# Designing a minibinder against TsaE

The target is TsaE, a tRNA threonylcarbamoyladenosine biosynthesis protein from the Parcubacteria group. Its site spans loops, a strand and helical segments, mixing hydrophobic and charged side chains.

Target sequence: MQESHTVGQKDLEAIAERVVYLLSQDKRDRASVVLLEGDMGAGKTTFTQILAKYLGVAENVNSPTFILKKEYKTPHSNFTKVVHIDAYRFVHPKEAKVLRLEDDLENRETIVVIEWPSKMNYIKADVKLSFEVIDDDTREVTLTYEKDI

Starting binder, 94 residues: DEEDEEREEQKELALEVFTRVFGYFVEEFPNASPEEVKEQAKEMIDFASSLLGDFPESQKRRVIDKFGEAMIKILRAAGKDGVVEDVINIVANQ

Here is the predicted structure of the unmutated complex.
Amino acid sequence: MQESHTVGQKDLEAIAERVVYLLSQDKRDRASVVLLEGDMGAGKTTFTQILAKYLGVAENVNSPTFILKKEYKTPHSNFTKVVHIDAYRFVHPKEAKVLRLEDDLENRETIVVIEWPSKMNYIKADVKLSFEVIDDDTREVTLTYEKDI
Amino acid sequence: DEEDEEREEQKELALEVFTRVFGYFVEEFPNASPEEVKEQAKEMIDFASSLLGDFPESQKRRVIDKFGEAMIKILRAAGKDGVVEDVINIVANQ
Repeated sequence: MQESHTVGQKDLEAIAERVVYLLSQDKRDRASVVLLEGDMGAGKTTFTQILAKYLGVAENVNSPTFILKKEYKTPHSNFTKVVHIDAYRFVHPKEAKVLRLEDDLENRETIVVIEWPSKMNYIKADVKLSFEVIDDDTREVTLTYEKDI
Repeated sequence: DEEDEEREEQKELALEVFTRVFGYFVEEFPNASPEEVKEQAKEMIDFASSLLGDFPESQKRRVIDKFGEAMIKILRAAGKDGVVEDVINIVANQ
């Protein structure tokens, strides 16, 4: 399934709400995986900040470009942890092994958000967001997910 | 055995990746303040330590010490000797 939204920054909260709704439709026995694609500055980190805030994360969420992975606890009843990964700095997909994602991916209360997923070995997304810059204030955000209702 | 080989591979990969990423930070932010460099080093050392949390303590200590040594070499090469003592202290507090 694909759905496209022409959005400004104020509309990203509605996209975050849509993503959480889509993830909630399945009672999976593993983490939910959200992949973020798009050029630098297209809105990936901004979306992650808004998603985390929507889930009730109290901390400031910054890109983990030089830390690779950061975890955030949430008070949300179903998604109690956000794991934010930025693979931009990997030079070989095998380097993602340092993240030890297997442990994160087994936790059904975790949402794993990955920026630059093409830098890693294939991970199947539950929701994939593609950001395209239309102009300074406008993005086209395309959501891809396998299951319609 | 295969488990020991996987642990060795994981430790070597972690050291290689973290050292390179710290090097990129120092190179790309040459005007970072001493406090900013110290905080970045601390965050990376803390993350590396947490990744190795289920390893035997002596193995974790060796990796963290090697990472600290690599960071110090990078800082000295970049003329940031003023942060070296902070890195030594951060490593010692792991």

All structures and binding effects here are computed, not measured. Each candidate makes substitutions in the working design, the best binder so far, and they carry forward only if it scores higher.

## Candidate 1

What do p.Leu13Tyr and p.Val21Leu do in helix 1?

Prediction: The candidate scores below the start. Position 13 trades target Val98 for Lys94, and position 21 trades target Phe66 for Leu68 and Arg89. Three hydrogen bonds vanish elsewhere, suggesting the added bulk shifts the binder.

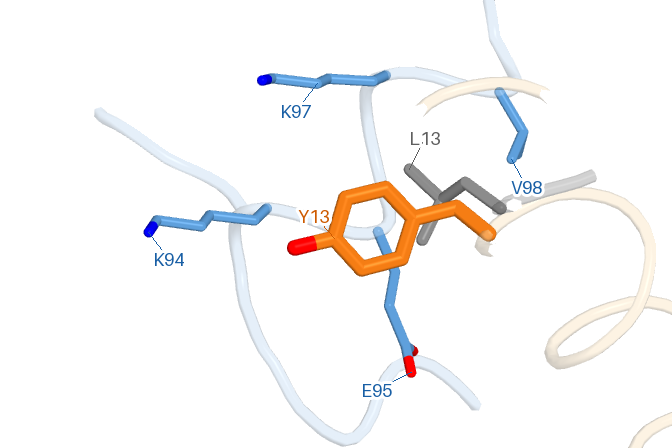
Substitution p.Leu13Tyr, old side chain gray and new orange, with target Lys94, Glu95 and Val98 in blue. Dashes in these pictures mark polar contacts in a single prediction; the text follows the consensus of the predictions, so the two can differ.

## Candidate 2

How do p.Arg20Tyr and p.Phe25Asn fare, further along helix 1?

Prediction: They score far below the start. Arg20 had a salt bridge to target Glu95, and Phe25 lay against target Phe66. The altered binder cannot be placed reliably, so its contacts are unknown.

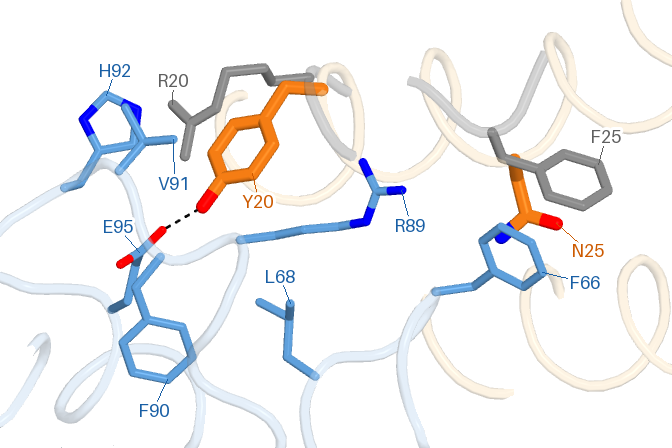
Substitutions p.Arg20Tyr and p.Phe25Asn with target Phe66, Val91 and Glu95.

## Candidate 3

What follows from p.Gln10Ile, early in helix 1?

Prediction: This candidate is predicted to bind more tightly and becomes the working design. A hydrogen bond to target Lys97's backbone gives way to packing against target Arg100, whose aliphatic stem may suit isoleucine.

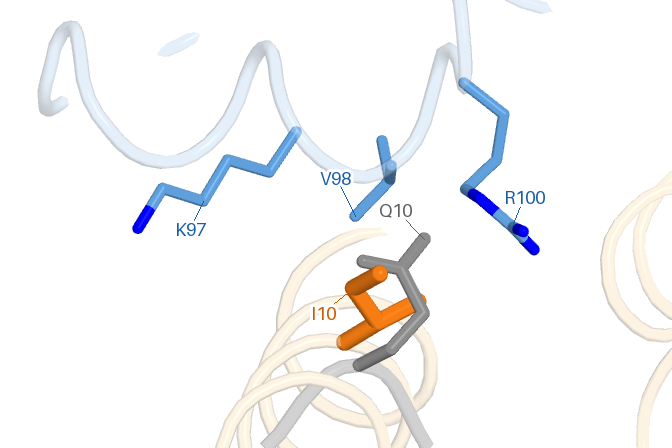
Substitution p.Gln10Ile with target Lys97, Val98 and Arg100.

## Candidate 4

What does p.Phe47Gly do in helix 2?

Prediction: Weaker binding is expected. The ring covered target Ile67, Leu68 and Lys69, whereas glycine makes no lasting contact and may also loosen the helix.

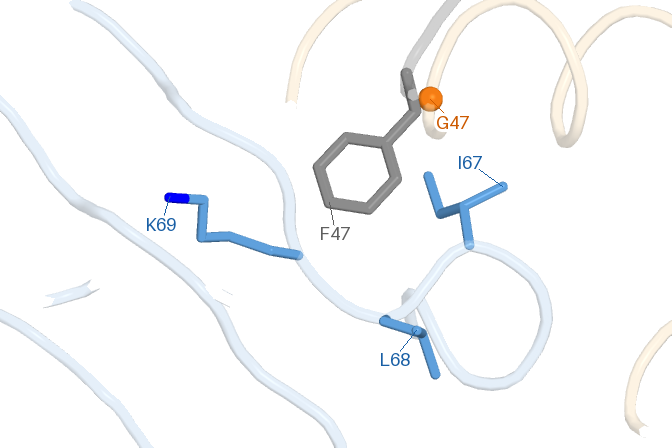
Substitution p.Phe47Gly with target Ile67, Leu68 and Lys69.

## Candidate 5

How about p.Arg20Asn in helix 1 with p.Phe47Val in helix 2?

Prediction: The pair scores far below the working design, with no dependable binding geometry. The shorter side chains may miss their former target partners, Glu95 for position 20 and Ile67 through Lys69 for position 47.

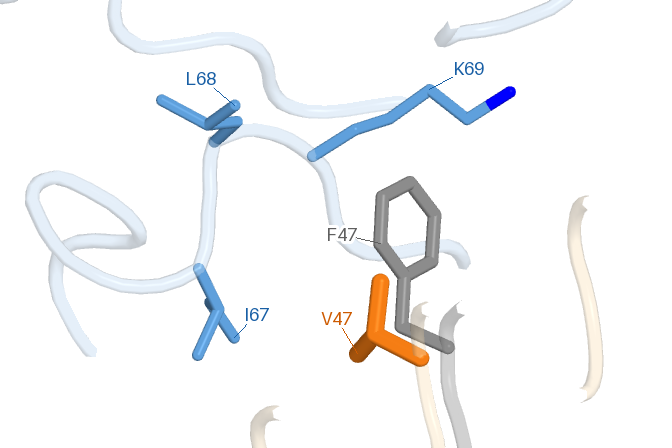
Substitution p.Phe47Val with target Ile67, Leu68 and Lys69.

## Candidate 6

What happens with p.Ala14Val and p.Phe25Met in helix 1?

Prediction: The candidate is predicted to bind more weakly. Val14 packs against target Val98, which alanine only grazed, and Met25 still meets target Phe66. Binder Phe47 loses target Leu68, but neither substitution can be singled out.

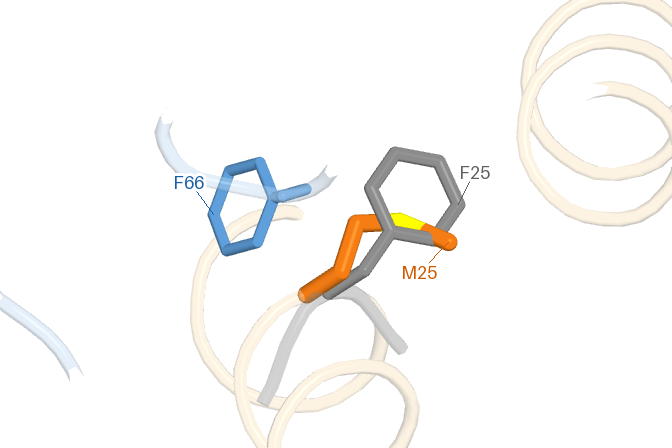
Substitution p.Phe25Met with target Phe66.

## Candidate 7

Where do p.Glu9Gln and p.Phe18Lys, both in helix 1, leave the binder?

Prediction: It scores far below the working design, and its placement is uncertain. Glutamine removes the charge that paired with target Lys97, while lysine puts a charge where phenylalanine met hydrophobic target Leu68.

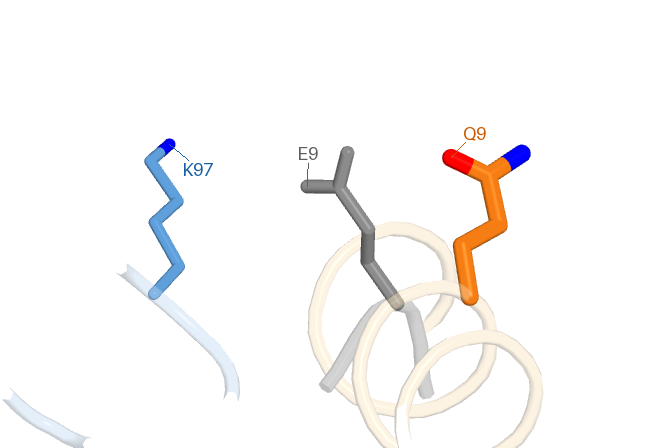
Substitution p.Glu9Gln with target Lys97.

## Candidate 8

What about p.Ile10Glu and p.Glu28Tyr, toward opposite ends of helix 1?

Prediction: Much weaker binding is expected. Glu10 leaves target Arg100 and takes over binder Glu9's salt bridge to target Lys97. Tyr28 gives up the bridge to target Arg89 and only brushes target Phe66, leaving one fewer charge pair.

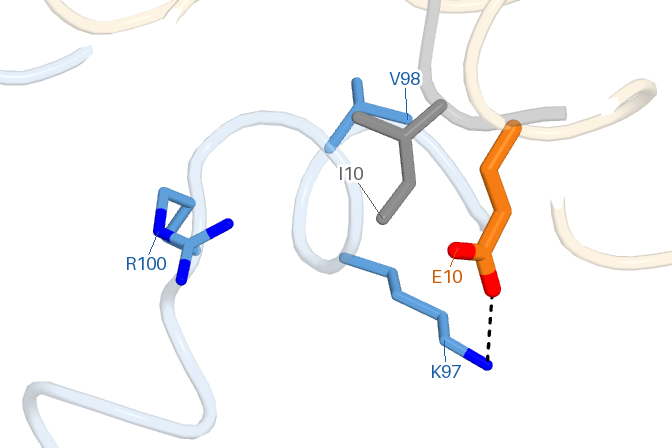
Substitution p.Ile10Glu with target Lys97 and Arg100.

## Candidate 9

How does p.Phe25Lys fare in helix 1?

Prediction: It scores far below the working design. Lysine still touches target Phe66, but binder Gln40 loses its hydrogen bond to that residue's backbone. A flexible, charged chain probably suits this aromatic partner less than a ring does.

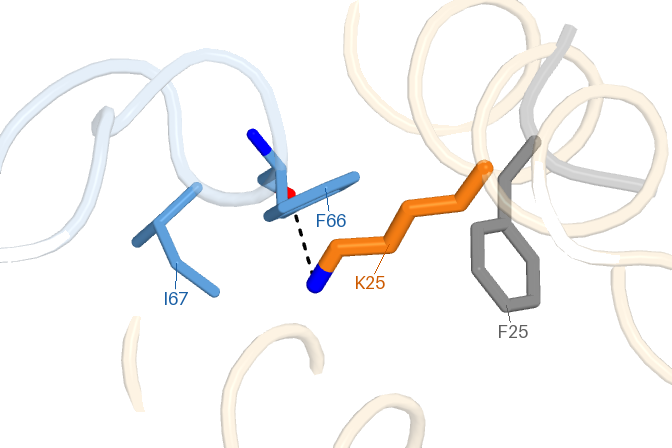
Substitution p.Phe25Lys with target Phe66 and Ile67.

## Candidate 10

What comes of p.Arg20Met in helix 1 and p.Asp54Glu in a loop?

Prediction: The candidate is predicted to bind far more weakly, and no trustworthy arrangement emerges. The original residues formed salt bridges with target Glu95 and Arg100, respectively. Methionine lacks the necessary charge, while glutamate keeps its charge but changes the reach.

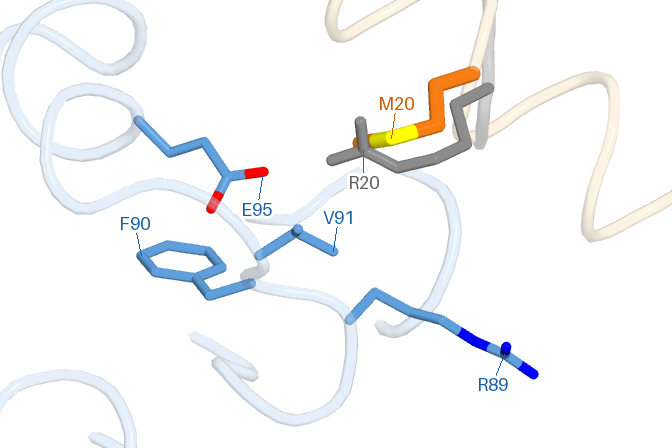
Substitution p.Arg20Met with target Arg89, Val91 and Glu95.

## Candidate 11

How about p.Tyr24Asp in helix 1 with p.Leu51Arg in helix 2?

Prediction: The pair scores above the working design, and both carry forward. Asp24 adds a salt bridge to target Arg89, where tyrosine only packed. Arg51 keeps leucine's packing on target Val98 and Arg100 and hydrogen-bonds to the target backbone at Lys97 and Val98. These gains may outweigh repulsion from Arg100.

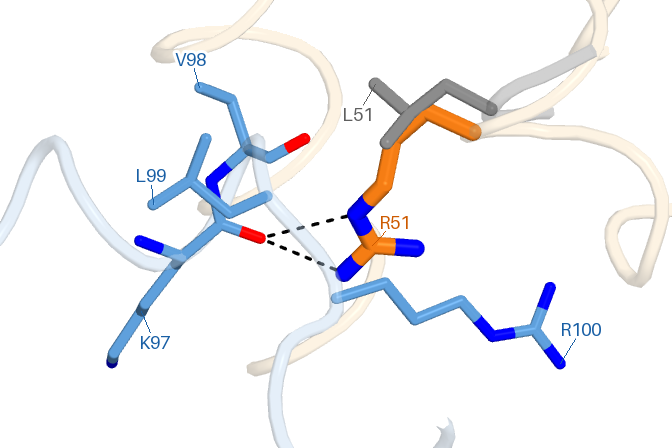
Substitution p.Leu51Arg with target Lys97, Val98 and Arg100.

## Candidate 12

What does p.Phe18Thr do midway along helix 1?

Prediction: Modelled binding weakens. Phenylalanine reached target Leu68 and Val98, while threonine holds no steady contact, probably being too short for this hydrophobic patch.

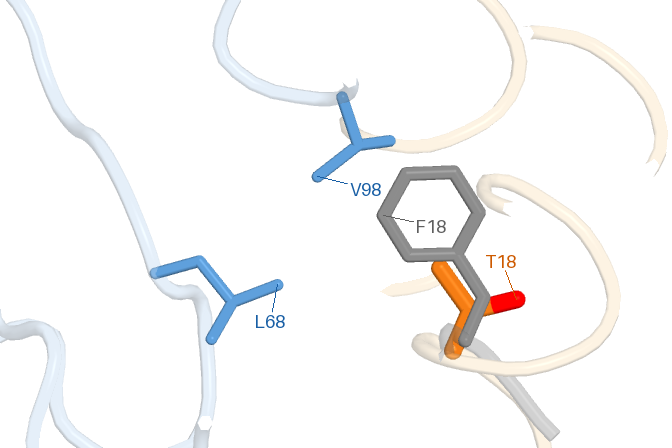
Substitution p.Phe18Thr with target Leu68 and Val98.

## Candidate 13

What follows from p.Val21Met in helix 1 and p.Gln40Val in helix 2?

Prediction: They score below the working design. Position 21 exchanges target Phe66 for Leu68 and Phe90, and Val40 cannot keep glutamine's hydrogen bond to target Phe66's backbone. A changed fit around that loop may be responsible.

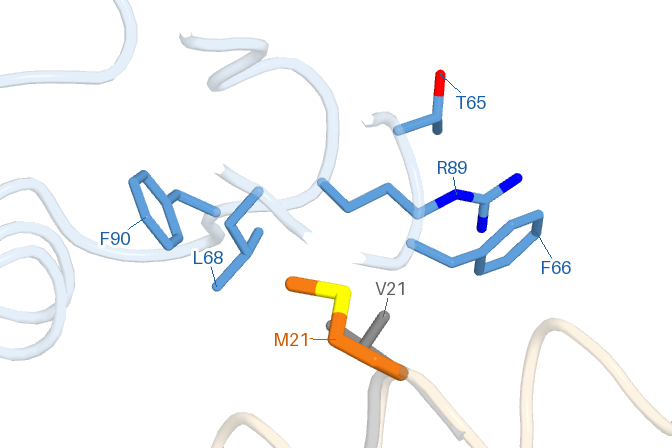
Substitution p.Val21Met with target Phe66, Leu68, Arg89 and Phe90.

## Candidate 14

How do p.Leu13Trp in helix 1 and p.Phe47Tyr in helix 2 fare?

Prediction: Far weaker binding is expected. Position 13 loses target Lys97, and position 47 trades target Leu68 and Leu99 for Ile67. Binder Phe18 and Arg51 stop packing against target Val98, suggesting the larger side chains disturb the fit.

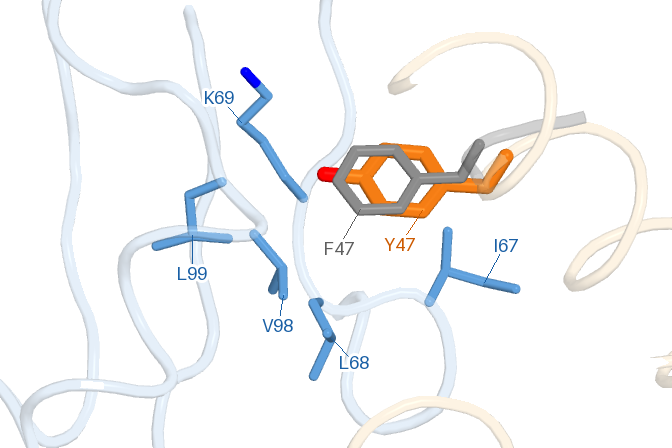
Substitution p.Phe47Tyr with target Ile67, Leu68, Lys69 and Leu99.

## Candidate 15

What happens with p.Asp24Phe in helix 1?

Prediction: It scores below the working design. The ring rests against target Arg89 but cannot form aspartate's salt bridge, suggesting that negative charge here helps in its own right.

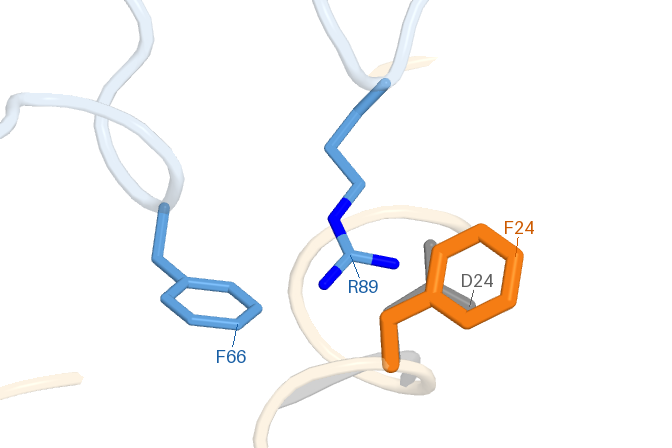
Substitution p.Asp24Phe with target Phe66 and Arg89.

## Candidate 16

What about p.Phe47Asn in helix 2 with p.Arg61Lys in helix 3?

Prediction: This candidate is predicted to bind more tightly, so both are kept. Position 47 moves from target Leu68, Lys69 and Leu99 to Ile67, while binder Gln40 and Met44 gain packing against target Phe66. Neither residue at 61 holds a target contact. Hydrogen bonds are also lost, so the contacts do not clearly explain the gain.

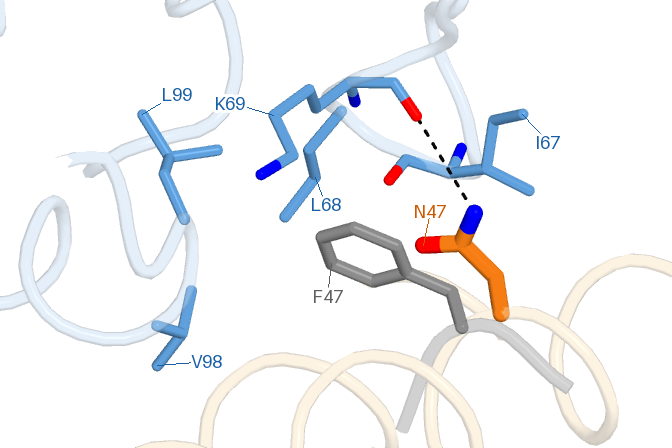
Substitution p.Phe47Asn with target Ile67, Leu68, Lys69 and Leu99.

## Candidate 17

What comes of p.Val21Asn in helix 1 and p.Arg51Gln in helix 2?

Prediction: Together they score below the working design. Asn21 gains a hydrogen bond to target Phe66's backbone but leaves target Arg89. Arg51 bonded to the target backbone at Ile67, Lys69 and Val98; the shorter glutamine retains only Ile67, a plausible cost.

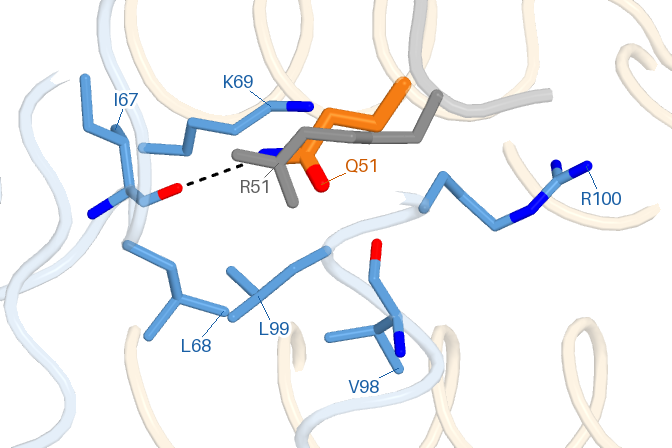
Substitution p.Arg51Gln with target Ile67, Lys69, Val98 and Arg100.

## Candidate 18

How do p.Gln40Met in helix 2 and p.Phe55Trp in a loop fare?

Prediction: Weaker binding is expected. Met40 stays against target Phe66, and Trp55 packs against target Arg100, which phenylalanine hardly reached. Binder Arg51 loses its hydrogen bond and packing with target Lys69, perhaps outweighing that gain.

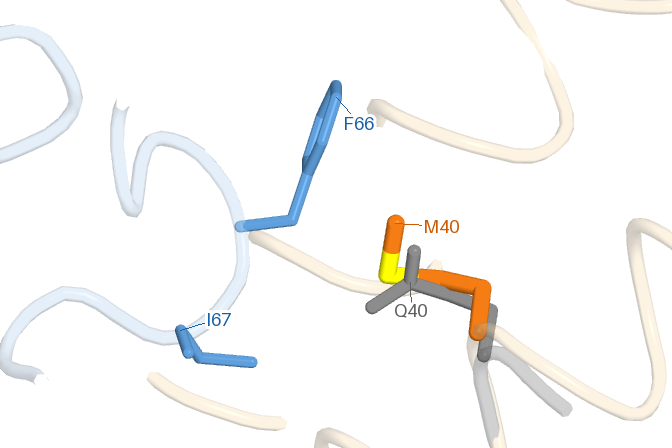
Substitution p.Gln40Met with target Phe66 and Ile67.

## What the predictions favor

Candidate 16 is the best overall and scores far above the start, with a confidently modelled interface. It carries p.Gln10Ile, p.Tyr24Asp, p.Phe47Asn, p.Leu51Arg and p.Arg61Lys.

Final sequence: DEEDEEREEIKELALEVFTRVFGDFVEEFPNASPEEVKEQAKEMIDNASSRLGDFPESQKKRVIDKFGEAMIKILRAAGKDGVVEDVINIVANQ

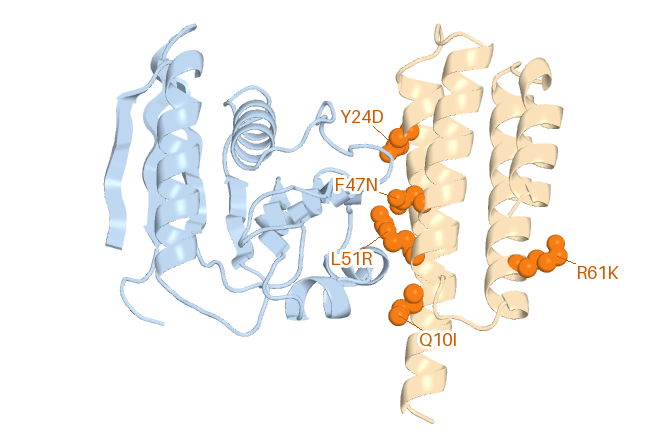
The final complex, target pale blue and binder pale orange, with side chains that differ from the start as orange spheres.

The predictions favor a hydrophobic center, with binder Phe18 against target Leu68 and Val98, and binder Val21 and Phe25 against target Phe66. To one side, binder Ile10 rests on target Arg100.

Around this center they favor complementary charges: binder Glu9 with target Lys97, binder Arg20 with target Glu95, binder Asp24 and Glu28 with target Arg89, and binder Asp54 with target Arg100. Of these, only Asp24 is tested alone. Binder position 51 appears to suit a long hydrogen-bond donor that reaches the target backbone. Position 47 need not be aromatic, since asparagine works alongside binder Arg51 and Lys61.

The predictions argue against threonine at binder position 18, phenylalanine at 24, lysine at 25 and glycine at 47. Replacing Arg20 or enlarging positions 13 and 21 also looks unfavorable, though that evidence comes only from paired substitutions.